Biochemist: The target is a CsbD-like domain-containing protein from Bacteroidota, and the binder is an 82-residue minibinder.

Target: MDDLRFKGKWNELKGRAKQEWADLTDDDLLYEEGKEDELYGKIQQKTGKAKDEIRNWFNQQLDKL

Starting binder: NHNNSENQKIIRRLRREIRALLAEMLSLIMKMAHLEELFEESEGDEDRRREIRREMRTAYRQFEDVKEELARVRRKLRRALQ

Where do they meet?

Structural biologist: At a mostly helical site, where the target's Phe6, Trp10, Tyr40 and Leu62 lie among polar residues such as Lys7, Asn59 and Asp63. The binder mainly uses its first helix. All structures and outcomes here are computed, not measured. Each step is compared with the parent, the best design so far.

Biochemist: What happens with leucine 22 to glutamate and glutamate 40 to glutamine?

Structural biologist: The modelled interaction gets weaker. In the parent's first helix, Leu22 rests against the target's Asn59 and Leu62, while Glu40 forms a salt bridge with target Lys7. Losing that charge pair may matter, but the variant cannot be placed reliably, and the mutations are not separated.

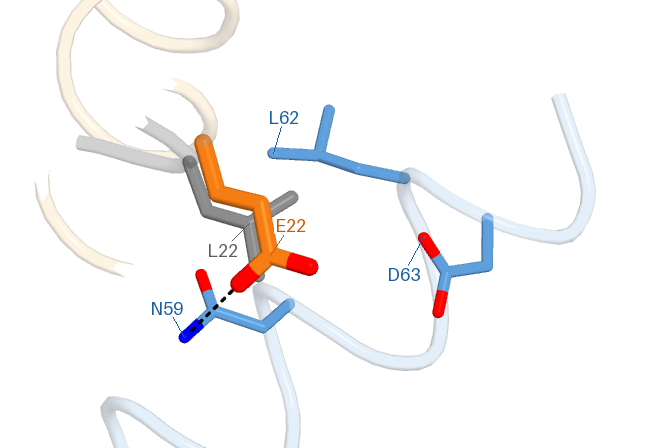
Leucine 22 to glutamate, with the old side chain gray, the new one orange, and target Asn59, Leu62 and Asp63 blue. Each close-up shows one of several predicted models, with close polar atoms joined by dashes; the text goes by what most predictions agree on, which may be fewer bonds.

Biochemist: And isoleucine 29 to methionine with lysine 31 to histidine?

Structural biologist: Predicted binding weakens. The parent's Ile29 lies against target Phe6 and Trp10, and its Lys31 against target Glu33. The new contacts are uncertain, so either mutation could be responsible.

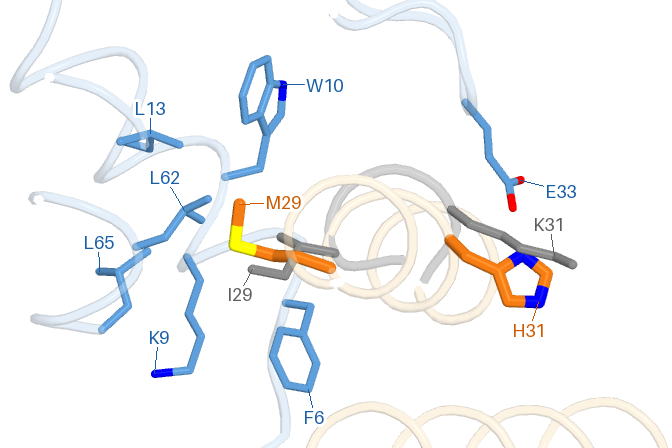
Isoleucine 29 to methionine and lysine 31 to histidine, with target Phe6, Trp10 and Glu33.

Biochemist: What about serine 27 to arginine and alanine 33 to methionine?

Structural biologist: The modelled interaction is weaker. Binder Ser27 makes hydrogen bonds with target Gly34 and Glu36, and binder Ala33 sits against target Lys7 and Trp10. Longer side chains might crowd these spots, though no dependable pose shows it.

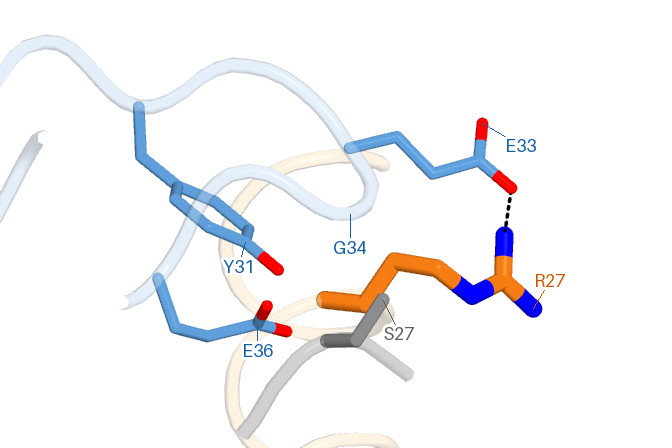
Serine 27 to arginine, with target Tyr31, Glu33, Gly34 and Glu36.

Biochemist: How does leucine 26 to valine fare with lysine 31 to histidine?

Structural biologist: The pair weakens the modelled interaction. Binder Leu26 reaches the target's Glu36, Tyr40 and Leu62, and valine may be too short for that. The variant's placement is unclear, however, and replacing the lysine could also contribute.

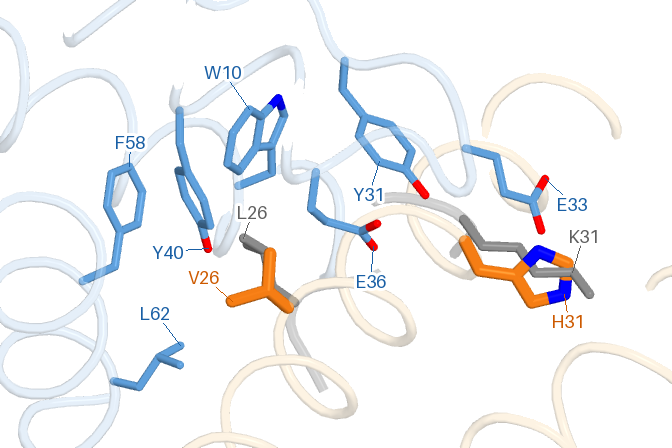
Leucine 26 to valine and lysine 31 to histidine, with target Glu33, Tyr40 and Leu62.

Biochemist: Methionine 30 to arginine, plus glutamate 36 to tyrosine?

Structural biologist: Binding is predicted to be weaker. The parent's Met30 touches target Trp10 and Tyr31, while its Glu36 hydrogen-bonds to the backbone of target Phe6 and Lys7. Burying a charge or removing that carboxylate could each be costly, but the new geometry is unresolved.

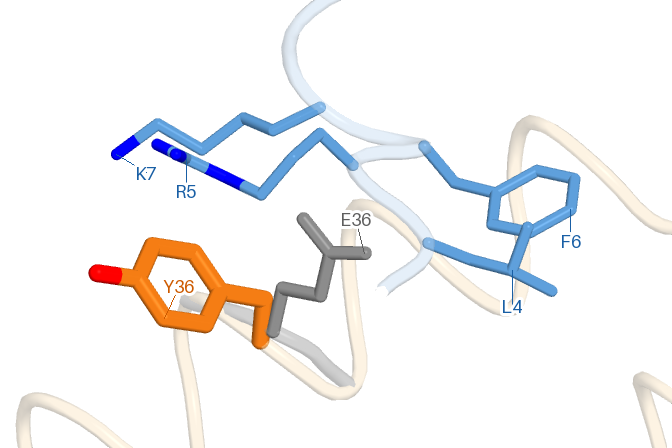
Glutamate 36 to tyrosine, laid onto the parent's pose, with target Leu4, Arg5, Phe6 and Lys7.

Biochemist: What comes of methionine 30 to histidine and glutamate 37 to isoleucine?

Structural biologist: A weaker modelled interaction, with no trustworthy pose. Histidine may fit the target's aromatic rings less well than flexible methionine, and isoleucine removes a negative charge beside target Lys7.

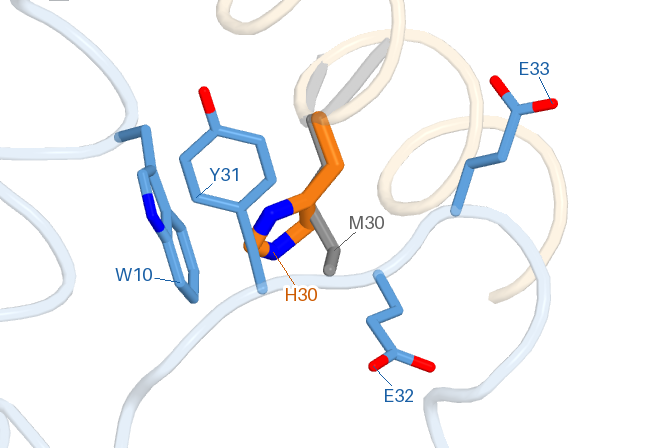
Methionine 30 to histidine, laid onto the parent's pose, with target Trp10 and Tyr31.

Biochemist: And histidine 34 to phenylalanine with glutamate 36 to glutamine?

Structural biologist: This also weakens predicted binding. Binder His34 has no consistent partner in the parent. Glutamine may accept the target's backbone hydrogen bonds less well than binder Glu36, but with two mutations and an uncertain pose, that is only an inference.

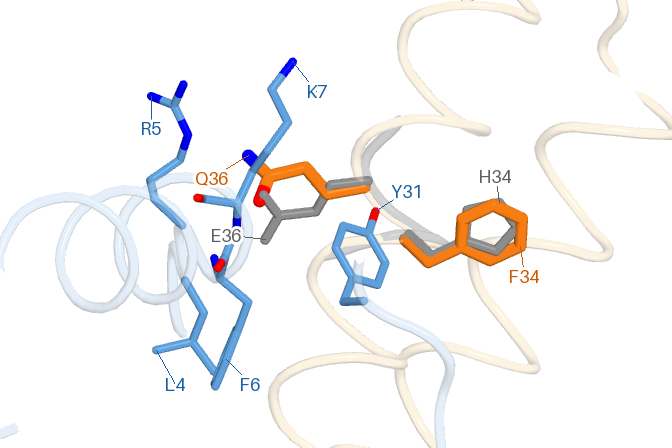
Histidine 34 to phenylalanine and glutamate 36 to glutamine, laid onto the parent's pose, with target Phe6, Lys7 and Tyr31.

Biochemist: What does lysine 31 to phenylalanine do alone?

Structural biologist: It makes the modelled interaction weaker. Binder Lys31 lies against target Glu33, and an acidic neighbour plausibly prefers lysine to a nonpolar ring. Where the ring ends up is unclear. The starting design is still the parent.

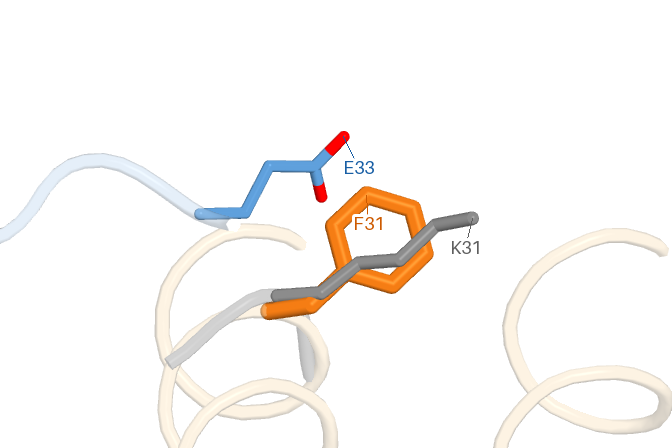
Lysine 31 to phenylalanine, laid onto the parent's pose, with target Glu33.

Biochemist: How about leucine 26 to valine with glutamate 36 to aspartate?

Structural biologist: The computed interaction weakens. Both mutations keep the chemistry but shorten the side chain, suggesting that reach matters, toward either target Tyr40 and Leu62 or the backbone of target Phe6 and Lys7. No reliable pose confirms this.

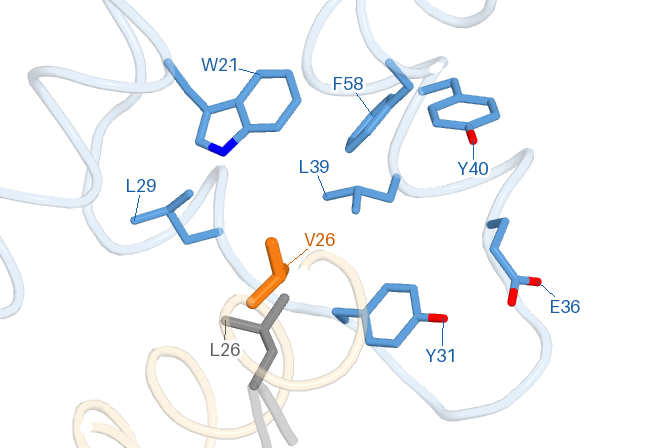
Leucine 26 to valine, with target Glu36, Leu39, Tyr40 and Phe58.

Biochemist: Alanine 33 to serine, together with phenylalanine 63 to tyrosine?

Structural biologist: The modelled interaction gets stronger, and this becomes the parent. Binder Ser33 keeps alanine's contact with target Trp10 but not Lys7. On the second helix, Tyr63 meets target Phe6 as phenylalanine does. Binder Ser27 loses a backbone hydrogen bond to target Glu36. Each mutation adds a hydroxyl, but the contacts do not explain the gain.

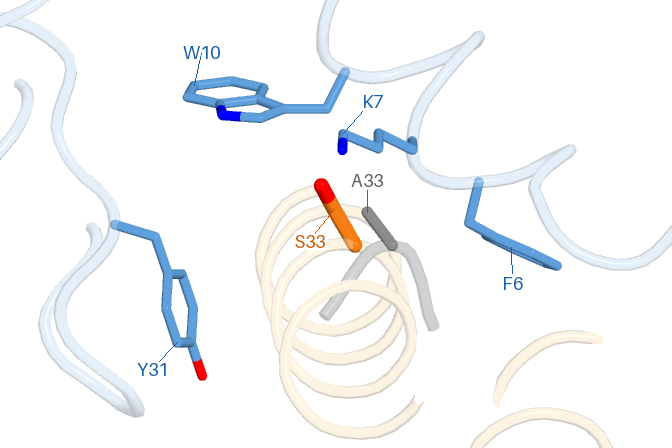
Alanine 33 to serine, with target Phe6, Lys7, Trp10 and Tyr31.

Biochemist: What follows from leucine 26 to phenylalanine and glutamate 36 to lysine?

Structural biologist: Weaker predicted binding. Binder Phe26 keeps leucine's partners and adds others, including target Trp10 and Leu13. But binder Lys36 gives up glutamate's backbone hydrogen bonds and finds no lasting partner. The binder's Glu40 also loses target Lys7, and its His34 loses target Tyr31. These losses probably outweigh any extra packing.

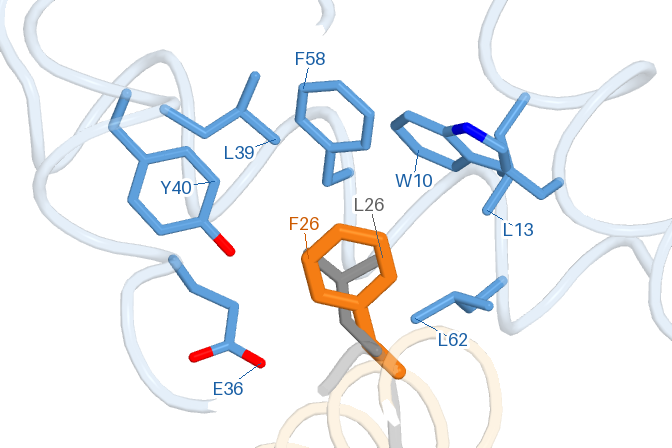
Leucine 26 to phenylalanine, with target Trp10, Leu13, Tyr40, Phe58 and Leu62.

Biochemist: And tyrosine 60 to glutamate?

Structural biologist: That strengthens the modelled interaction and is carried forward. Tyr60, on the binder's second helix, leans on target Arg5 and Phe6, whereas Glu60 makes no persistent contact. General attraction to the arginine is conceivable, but the contacts leave the improvement unexplained.

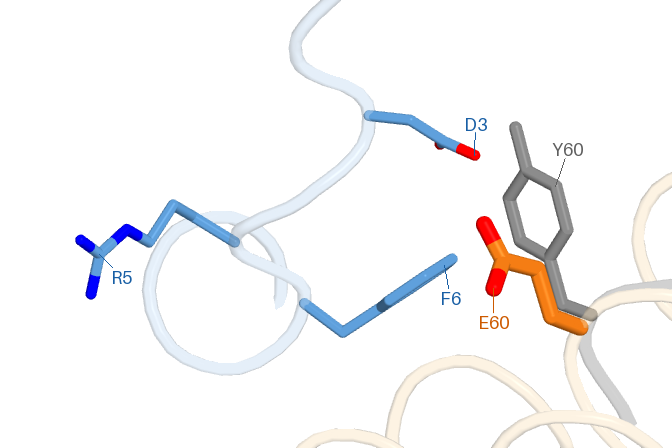
Tyrosine 60 to glutamate, with target Asp3, Arg5 and Phe6.

Biochemist: What about methionine 25 to arginine and glutamine 62 to alanine?

Structural biologist: The modelled interaction becomes far stronger, giving a new parent. On the first helix, Met25 has no regular partner, but Arg25 hydrogen-bonds to target Asn59, lies along Leu62 and forms a salt bridge with Asp63. Nearby contacts rearrange, with binder Leu26 exchanging target Tyr40 for Arg55. Binder position 62, on the second helix, has no stable contact either way. Arginine's reach and charge are the likelier cause, though no variant isolates it.

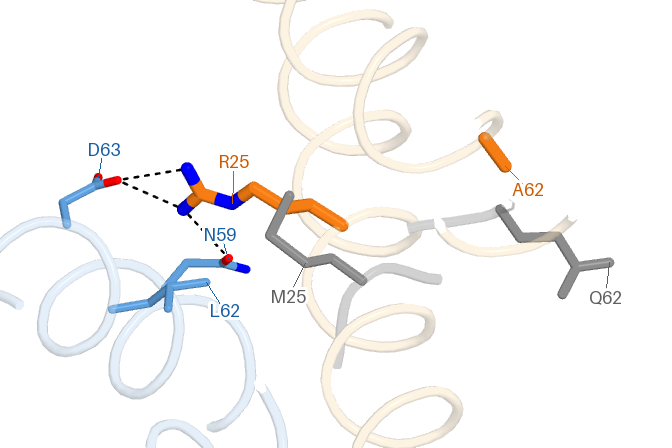
Methionine 25 to arginine and glutamine 62 to alanine, with target Asn59, Leu62 and Asp63.

Biochemist: How does isoleucine 29 to valine compare?

Structural biologist: Predicted binding is about the same, so the parent stays. Binder Ile29 touches target Phe6 and Lys9, and valine touches Phe6 and Leu62. A smaller branched side chain appears sufficient here.

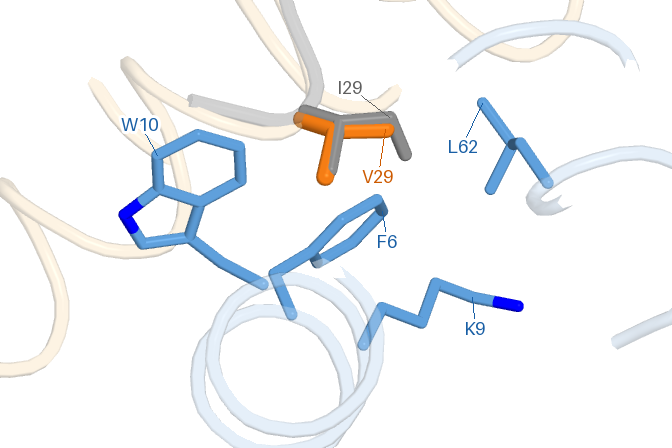
Isoleucine 29 to valine, with target Phe6, Lys9, Trp10 and Leu62.

Biochemist: And leucine 22 to glutamine?

Structural biologist: The modelled interaction is essentially unchanged, and the mutation is not kept. Both residues touch target Asn59 and share a backbone hydrogen bond with it, which may explain the tolerance. Salt bridges appear from binder Glu60 and Arg74 to target Arg5 and Asp63 respectively, without a net gain.

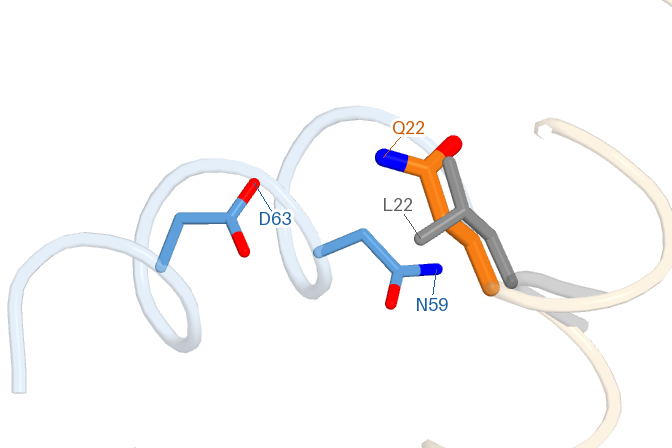
Leucine 22 to glutamine, with target Asn59 and Asp63.

Biochemist: Leucine 22 to glutamate, this time with alanine 23 to serine?

Structural biologist: Predicted binding holds about level, and the parent remains. Binder Glu22 keeps the contacts with target Asn59, despite nearing the like charge of target Asp63. Binder position 23 only grazes target Arg55 and Asn59 as either residue. This hints that losing binder Glu40 is the problem in the first step, although the parents differ.

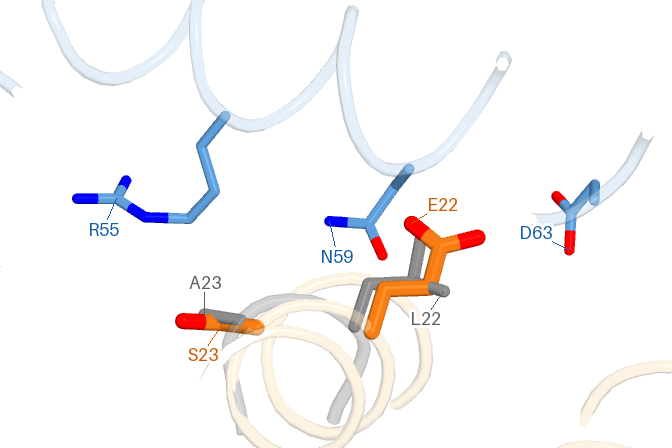
Leucine 22 to glutamate and alanine 23 to serine, with target Arg55, Asn59 and Asp63.

Biochemist: What happens with isoleucine 29 to arginine and glutamate 40 to tryptophan?

Structural biologist: The modelled interaction gets far weaker. Binder Arg29 contacts target Lys9 and Leu62 but leaves Phe6. Binder Trp40 touches target Lys7 but cannot replace the salt bridge. The binder shifts, and its Glu36 loses the hydrogen bond to the backbone of target Phe6. Both mutations may leave the binder less suited to these lysines.

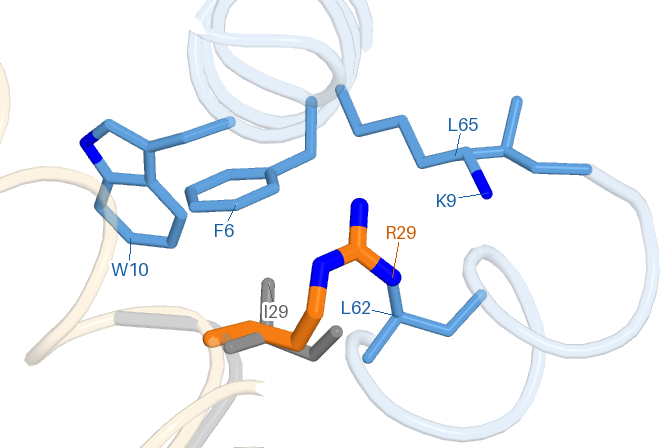
Isoleucine 29 to arginine, with target Phe6, Lys9, Trp10 and Leu62.

Biochemist: Which design is best overall?

Structural biologist: The one combining methionine 25 to arginine, alanine 33 to serine, tyrosine 60 to glutamate, glutamine 62 to alanine and phenylalanine 63 to tyrosine. Its modelled interaction is far stronger than the starting design's, and its interface is confidently predicted.

Final binder: NHNNSENQKIIRRLRREIRALLAERLSLIMKMSHLEELFEESEGDEDRRREIRREMRTAERAYEDVKEELARVRRKLRRALQ

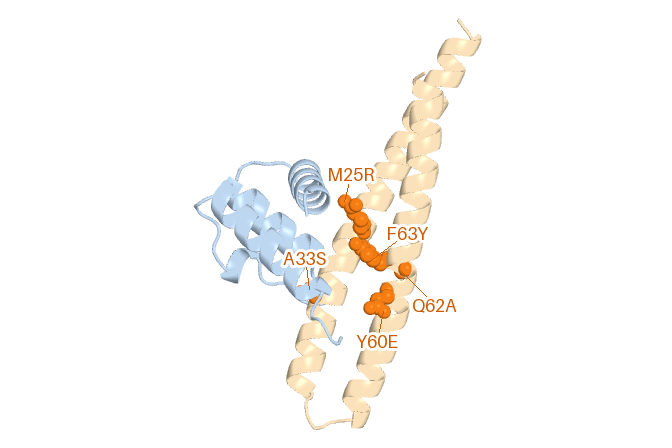
The whole final complex, with the target pale blue, the binder pale orange and side chains that differ from the start as orange spheres.

Biochemist: So what does this target want from a binder?

Structural biologist: The predictions favor a helix with a nonpolar middle and charged residues on either side. In the middle, binder Leu26, Ile29 or valine, and Met30 cover the target's aromatic residues, beside a small residue at 33 and with Tyr63 on the second helix. On one side, binder Arg25 meets target Asn59 and Asp63. On the other, binder Glu36 holds the backbone around target Phe6, and binder Glu40 pairs with target Lys7.

Within the binder, the predictions also favor lysine over phenylalanine at 31 and glutamate over tyrosine at 60, while 22 tolerates polar replacements in the final design. They argue against replacing Met30, Glu36 or Glu40, shortening Leu26, putting long side chains at 27 or 33, or placing arginine at 29, though each of those warnings rests on paired mutations.